# Substitutions in a nanobody against a TetR family regulator

This site posed the problem of covering a helical surface where oily and aromatic side chains lay beside charged and polar ones. A binder had to bury the former without stranding the latter away from water. The target was a TetR family transcriptional regulator C-terminal domain-containing protein from Actinomycetes, and the binder was a nanobody. All structures and binding effects here were computed, and none was measured.

Target sequence: MLGEGPCQGLPDGRVRGQDPIGHVQAARHYAERYRNLRQFYEAVFSALAERGELTSPIEPAALATMTIALINGLQQQWLFDRDSVNVEGAIRTFLLSIIPGLAA

Starting nanobody: QVKLEESGGGLVQAGGSLRLSCAASGRISRGTPMGWFRQTPGKERELVAAITSSGGATHYADSVKGRFTISRDNAKSTVYLQMNSLKPEDTAVYYCAAVDLGSALFYWGPGTQVTVSS

Structure prediction before any mutation:
Amino acid sequence: MLGEGPCQGLPDGRVRGQDPIGHVQAARHYAERYRNLRQFYEAVFSALAERGELTSPIEPAALATMTIALINGLQQQWLFDRDSVNVEGAIRTFLLSIIPGLAA
Amino acid sequence: QVKLEESGGGLVQAGGSLRLSCAASGRISRGTPMGWFRQTPGKERELVAAITSSGGATHYADSVKGRFTISRDNAKSTVYLQMNSLKPEDTAVYYCAAVDLGSALFYWGPGTQVTVSS
């Protein structure tokens, strides 16, 4: 998550996360990772929609974005309350609700 | 742990064919959506093709539709990319990819070079 690393000052005058070249490269890496993940989820949902294997009418691109947001949000909640959030279980339950064949 | 390993890359003349293989081992050896990405120097990786866990549904980038075919053999935990009518523009490192849909863990292989000469 790009907002997670603190950009606070260091005793030696460097600000954590503010090395301009390193910060730009890290941000580009995260953006590329999310772009590839969105591409993959969208492709999978598109393939399923074409075969009538989704129970949701949501466009594959939007569904991919929403799924990734859900995963990230659940992971963030888990970081704050590890005993109350079952990330994998919640994600699986959601996916089963839109891909009934996933249960196999 | 999950490991993906590509094979089948090489040098081929324009108009030729290659078949890439990706062997999967570990937790996602079967039942997980898989796909192929490719990357040329200085550019971001781009999706080429994806296939569902059952193998029944596929998706292709517009640039390869009609020329490339993705398939899988779940008994061998292997996904394939048949590349026909290759063009110099298809020259890239091809990466096998897998996503555990439940955890969003994204796995890459080390990649295999495909070079298409004119």

Numbering runs sequentially along each chain, without an antibody scheme. In the starting model, the binder's framework met target Arg35, Asn36 and Gln39, CDR2 lay against target Ala43 to Arg51, and CDR3 covered target Phe40 and Tyr41. Each variant was built on and compared with the best design so far, called the reference.

## p.Gly35Ile and p.Ala104Arg

For p.Gly35Ile with p.Ala104Arg, the predicted outcome was a large loss of affinity. CDR1 Gly35 had grazed target Phe40, and CDR3 Ala104 had rested on target Ile71. The variant could not be placed reliably on the target. Crowding near the aromatic ring or a charge near the isoleucine could have been responsible.

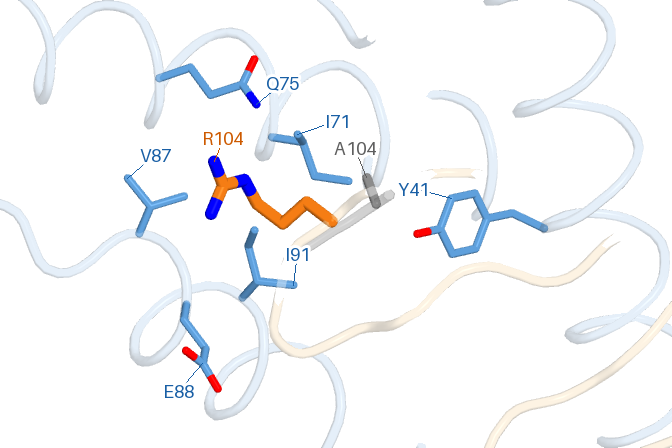
Binder p.Ala104Arg near target Tyr41, Ile71, Gln75 and Glu88, with the old side chain gray, the new one orange and target residues blue. Dashes in these pictures mark polar contacts in a single prediction; the text counts only contacts that most of the models share.

## p.Gly56Asn

The complex bearing p.Gly56Asn was predicted to be about as tight as the reference. This CDR2 position kept its backbone hydrogen bond to target Arg51, and the asparagine added side-chain contact with that arginine. The bond evidently did not require glycine, and the extra contact brought no clear benefit.

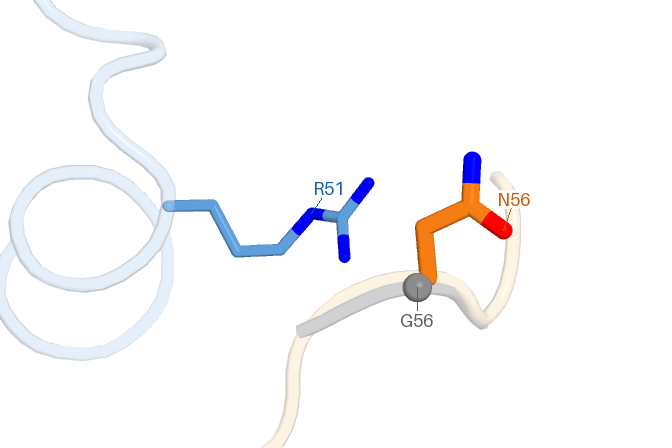
Binder p.Gly56Asn beside target Arg51.

## p.Ala104Gly

The binder bearing p.Ala104Gly outperformed the reference in predicted binding. Alanine had pressed against target Ile71, whereas glycine only brushed target Leu37, Tyr41 and Ile71. Added contact therefore did not explain the gain, though glycine may have allowed a more comfortable CDR3 backbone conformation. This variant became the reference.

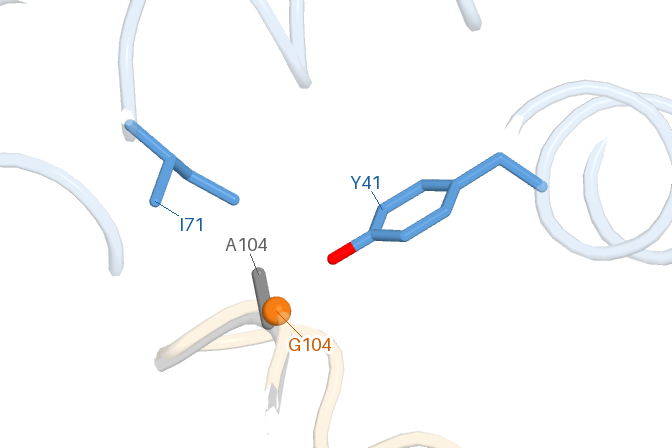
Binder p.Ala104Gly near target Tyr41 and Ile71.

## p.Met34Asp and p.Ser103Trp

Together, p.Met34Asp and p.Ser103Trp gave a poorer predicted binder. CDR3 Ser103 had skimmed target Ile71 and Gln75, while tryptophan reached target Met1, Gln75 and Val87 and made a backbone hydrogen bond to Gln75. CDR1 position 34 stayed marginal to target Phe40. Contacts elsewhere with target Ala43 and Ser46 were lost, and since residue 34 usually faces a nanobody's core, a buried aspartate may also have been costly.

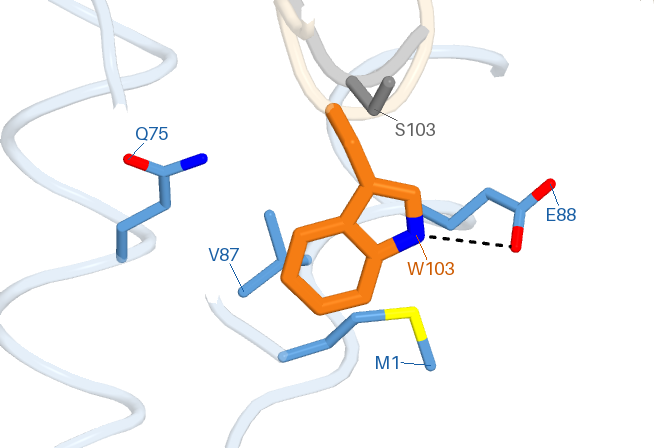
Binder p.Ser103Trp among target Met1, Gln75, Val87 and Glu88.

## p.Ser103Gly

Incorporating p.Ser103Gly was predicted to reduce affinity. Glycine replaced serine's faint contacts with a backbone hydrogen bond to target Gln75, but binder Ala97 came away from target Phe40. The tryptophan variant had made the same trade, suggesting that reaching Gln75 from here disturbed the fit at Phe40.

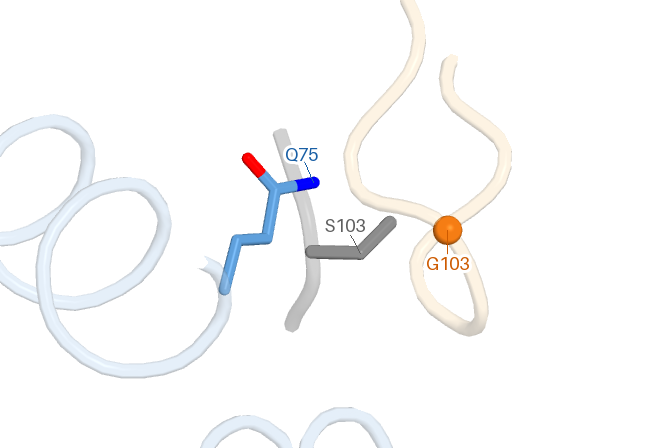
Binder p.Ser103Gly near target Gln75, with the old binder laid onto the new pose.

## p.Val99Leu and p.Phe106Met

For p.Val99Leu with p.Phe106Met, the prediction was a gain of affinity. Both CDR3 positions kept their target partners: Phe40 and Tyr41 for residue 99, and Asn36, Leu37 and Phe40 for residue 106. Framework Leu47 gained contact with target Phe40 and a backbone hydrogen bond to target Gln39, while binder Ala50 loosened from Phe40. A longer aliphatic chain and a flexible thioether may have fitted the aromatic patch better, but their contributions were not separated. Both were carried forward.

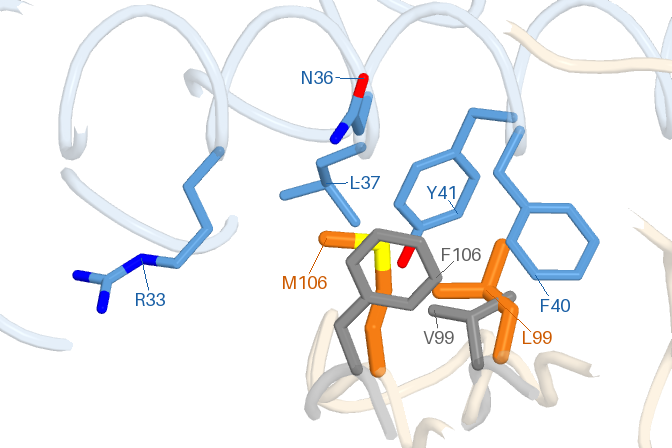
Binder p.Val99Leu and p.Phe106Met against target Asn36, Leu37, Phe40 and Tyr41.

## p.Thr52Val and p.Ala98Pro

The modelled complex with p.Thr52Val and p.Ala98Pro was looser than the reference. CDR2 Val52 kept threonine's contact with target Leu48 and added target Val44, while CDR3 Pro98 lost alanine's slight touch on target Phe40. Binder Ala97 also left Phe40, and binder Leu101 lost its backbone hydrogen bond to target Tyr41. Proline may have distorted the base of the loop.

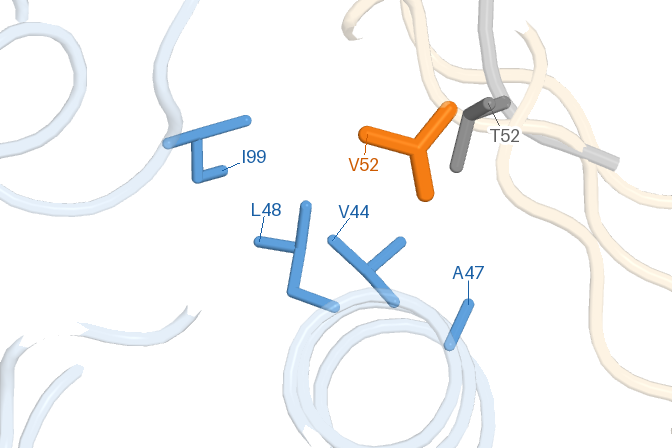
Binder p.Thr52Val near target Val44, Ala47 and Leu48.

## p.Thr52Leu and p.Gly104Tyr

The binder bearing p.Thr52Leu and p.Gly104Tyr performed like the reference in the prediction. Leu52 touched target Val44 as well as Leu48. Tyr104 gave up the backbone hydrogen bond that glycine now made to target Tyr41, but spread over target Leu37, Tyr41, Ile71, Val87 and Ile91 and hydrogen-bonded to target Gln75. There was apparently room for a large residue here, although filling it gave this pair no advantage.

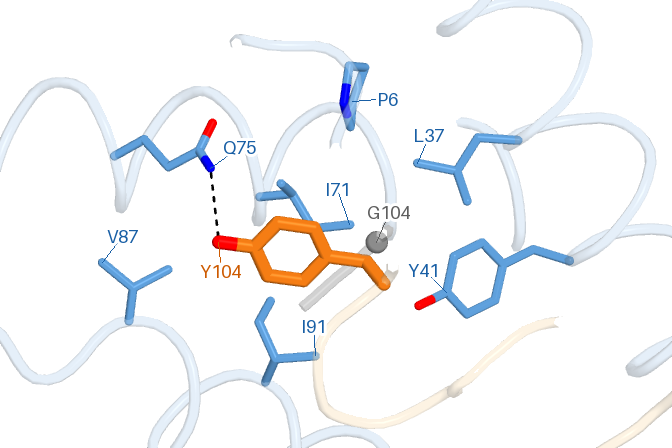
Binder p.Gly104Tyr among target Leu37, Tyr41, Ile71, Gln75, Val87 and Ile91.

## p.Gly56Asn and p.Asp100Pro

With p.Gly56Asn and p.Asp100Pro, predicted binding was on par with the reference. Asn56 again preserved the backbone bond to target Arg51, and CDR3 Pro100 remained as peripheral to target Tyr41 as aspartate had been. Backbone hydrogen bonding to Tyr41 moved from binder Leu101 and Gly104 to binder Gly102, perhaps a roughly even exchange.

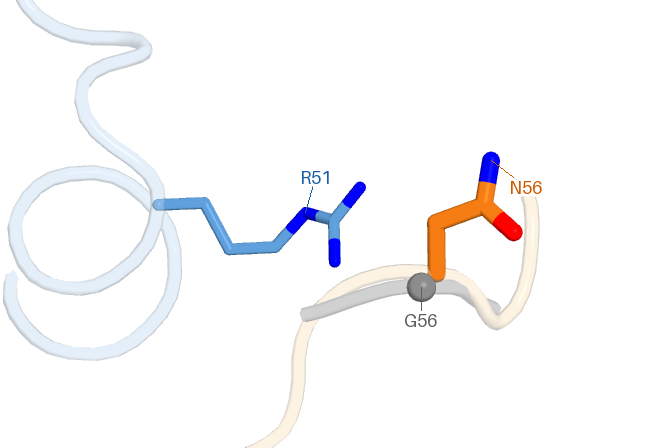
Binder p.Gly56Asn next to target Arg51.

## p.Thr52Gln and p.Leu99Asn

Introducing p.Thr52Gln and p.Leu99Asn was expected to lower affinity. Gln52 contacted target Val44 and Leu48. Asn99 touched target Leu37 and hydrogen-bonded to target Tyr41, but abandoned target Phe40. The binder shifted, gaining a salt bridge from its Arg27 to target Glu88 while its Leu47 left target Gln39 and Ala43. Polar amides on these oily surfaces probably repaid too little of the cost of shedding water.

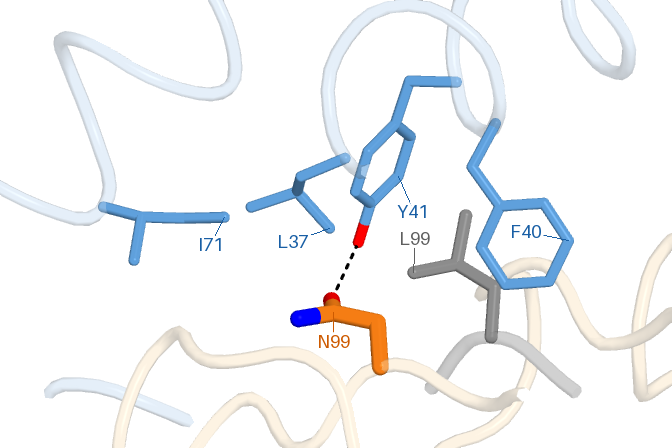
Binder p.Leu99Asn near target Leu37, Phe40, Tyr41 and Ile71.

## p.Gly35Asn and p.Ala57Val

For p.Gly35Asn with p.Ala57Val, the computed outcome was a large drop in affinity. Binder Gly35 had lain just off target Phe40, and CDR2 Ala57 had fitted against target Ala47 and Arg51. No dependable binding arrangement emerged. As both replacements of Gly35 ended this way, it may have had no room for a side chain, though neither was tested alone.

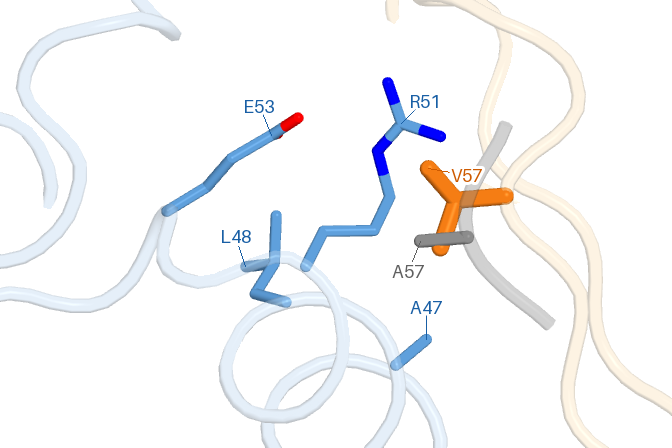
Binder p.Ala57Val near target Ala47, Leu48, Arg51 and Glu53.

## p.Leu99Ala and p.Gly102Leu

The complex with p.Leu99Ala and p.Gly102Leu was predicted to be no different in strength from the reference. Ala99 retained target Phe40 but no longer reached target Tyr41, and binder Gly104 lost its bond to that tyrosine. In CDR3, Leu102 replaced glycine's glancing contacts with firmer ones to target Glu88, Ile91 and Arg92. A gain there may have offset the losses at Tyr41.

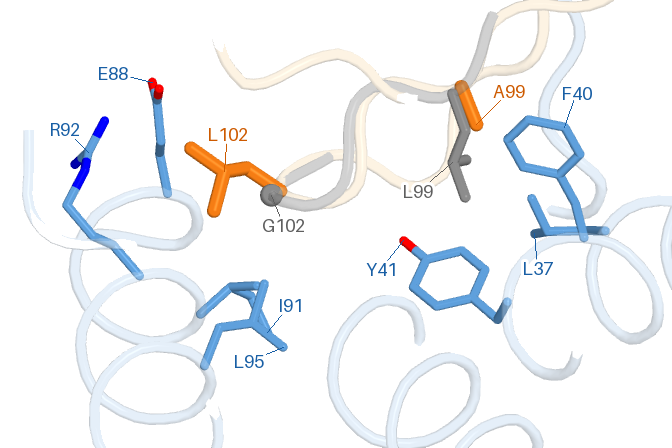
Binder p.Leu99Ala and p.Gly102Leu with target Phe40, Tyr41, Glu88, Ile91 and Arg92.

## p.Ala50Gln and p.Thr58Arg

The binder carrying p.Ala50Gln and p.Thr58Arg matched the reference in modelled affinity. In CDR2, Gln50 lay against target Phe40, Ala43 and Val44, where alanine had made little contact, and Arg58 stayed as marginal to target Ala47 and Glu50 as threonine. Binder Leu47 lost Phe40 and Ala43, so glutamine seemed largely to take over surface already covered.

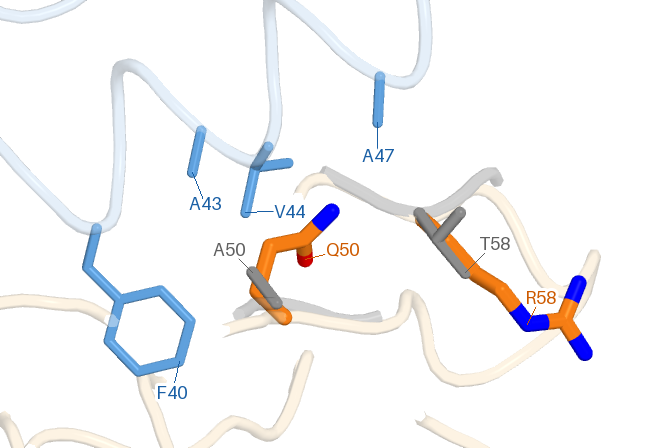
Binder p.Ala50Gln and p.Thr58Arg near target Phe40, Ala43, Val44 and Ala47.

## p.Pro33Gly and p.Leu101Asn

Combining p.Pro33Gly and p.Leu101Asn made a weaker predicted binder. CDR1 Pro33 had sat on target Val44, which glycine only brushed. CDR3 Leu101 had offered target Tyr41 both nonpolar contact and a backbone hydrogen bond, and asparagine kept neither. Each substitution removed hydrophobic cover, so either could have contributed.

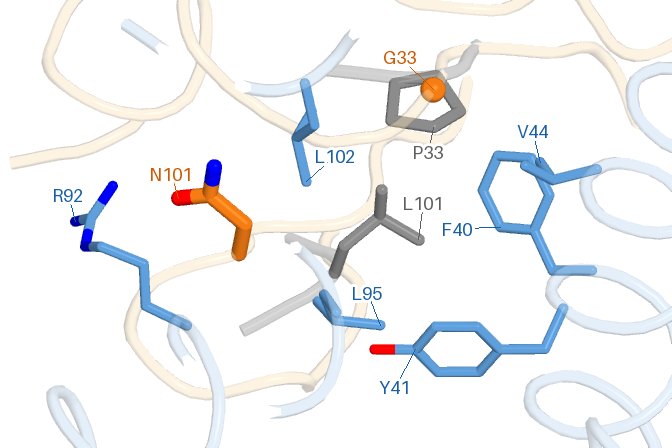
Binder p.Pro33Gly and p.Leu101Asn near target Phe40, Tyr41, Val44 and Leu95.

## p.His59Met and p.Ala98Ile

Incorporating p.His59Met and p.Ala98Ile reduced the predicted affinity. CDR2 Met59 kept target Ala43 and Ser46 but lost histidine's contact with target Ala47, while Ile98, like alanine, scarcely met target Phe40. Binder Glu46 gained a salt bridge to target Arg35, but binder Leu47 lost its hydrogen bond to target Gln39 and its contacts with Phe40 and Ala43. The new ion pair apparently did not compensate.

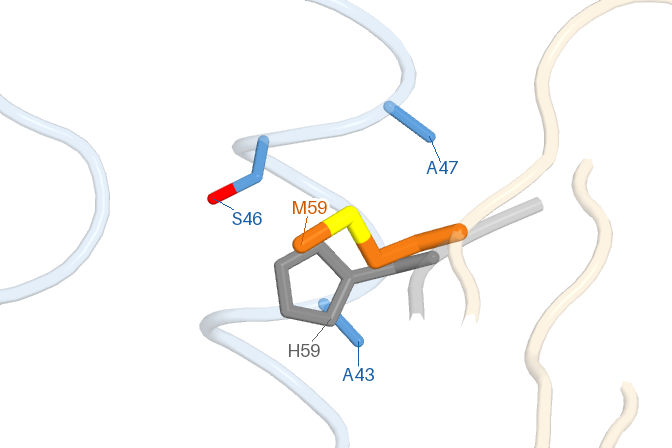
Binder p.His59Met beside target Ala43, Ser46 and Ala47.

## p.Pro33Phe and p.Leu99Phe

For p.Pro33Phe with p.Leu99Phe, the predicted result was a loss of affinity. Both rings kept the old contacts and extended them, Phe33 to target Leu102 and Phe99 to target Leu37. However, binder Leu47 withdrew from target Phe40 and Ala43, and binder Gly104 lost its bond to target Tyr41. The added bulk may have propped neighbouring parts of the interface apart.

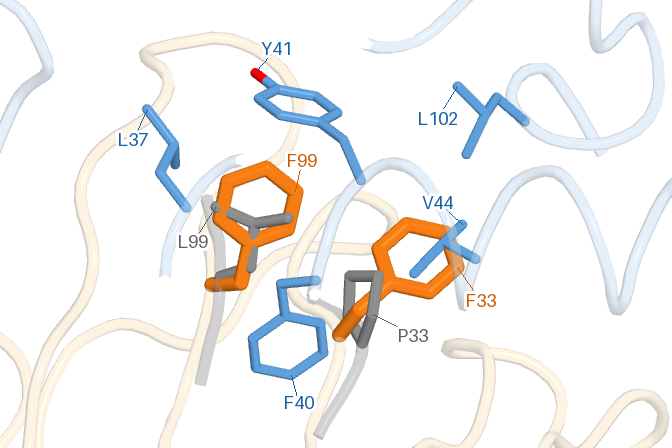
Binder p.Pro33Phe and p.Leu99Phe among target Leu37, Phe40, Tyr41, Val44 and Leu102.

## p.Gly55Ser and p.Gly102Leu

The complex bearing p.Gly55Ser and p.Gly102Leu was predicted to be tighter than the reference. CDR2 Gly55 had made no consistent contact, whereas serine formed a backbone hydrogen bond to target Arg51 and a hydrogen bond to target Glu53. Binder Leu102 again met target Glu88, Ile91 and Arg92, this time with binder Leu99 in place. A hydroxyl plausibly suited the charged edge, and leucine the isoleucine and the aliphatic stems beside it. Both were kept, though neither was tested alone.

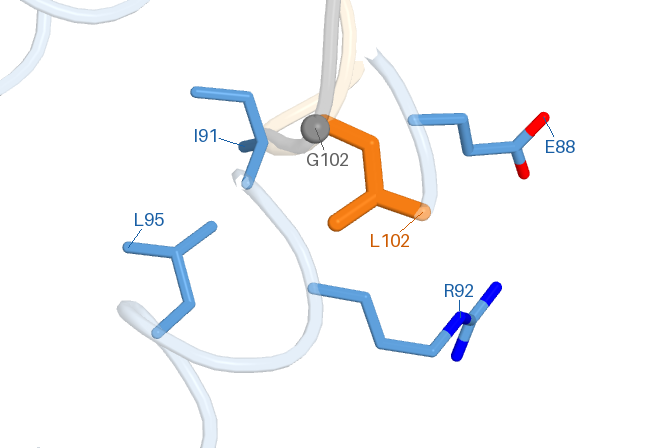
Binder p.Gly102Leu against target Glu88, Ile91, Arg92 and Leu95.

## What the predictions favored

The best design overall combined p.Gly55Ser, p.Val99Leu, p.Gly102Leu, p.Ala104Gly and p.Phe106Met. Its interface was modelled with confidence, and its predicted binding was far better than that of the starting nanobody.

Final nanobody: QVKLEESGGGLVQAGGSLRLSCAASGRISRGTPMGWFRQTPGKERELVAAITSSSGATHYADSVKGRFTISRDNAKSTVYLQMNSLKPEDTAVYYCAALDLLSGLMYWGPGTQVTVSS

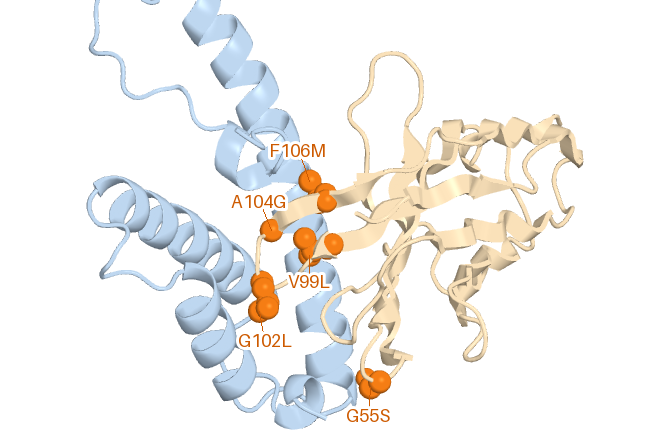
The whole final complex, with the target pale blue, the binder pale orange and side chains that differ from the start as orange spheres.

The predictions favored covering target Phe40 and Tyr41 with medium-sized nonpolar side chains: binder Leu47, Leu99, Leu101 and Met106. Gly104 was the only substitution to improve predicted binding alone, and in the final model its backbone bonded to target Tyr41. Binder Leu102 extended the cover to target Ile91, while Pro33 held target Val44. Polar partners suited the edges, with binder Glu44 at target Arg35 and binder Ser55 at target Arg51 and Glu53.

The predictions argued against replacing binder Ser103 and, on evidence from paired substitutions only, against replacing Gly35, Pro33 or Ala98, putting asparagine at 99 or 101, or putting phenylalanine at 99. They favored keeping the fit around target Gln39, Phe40 and Tyr41, since new contacts bought at its expense generally brought no gain.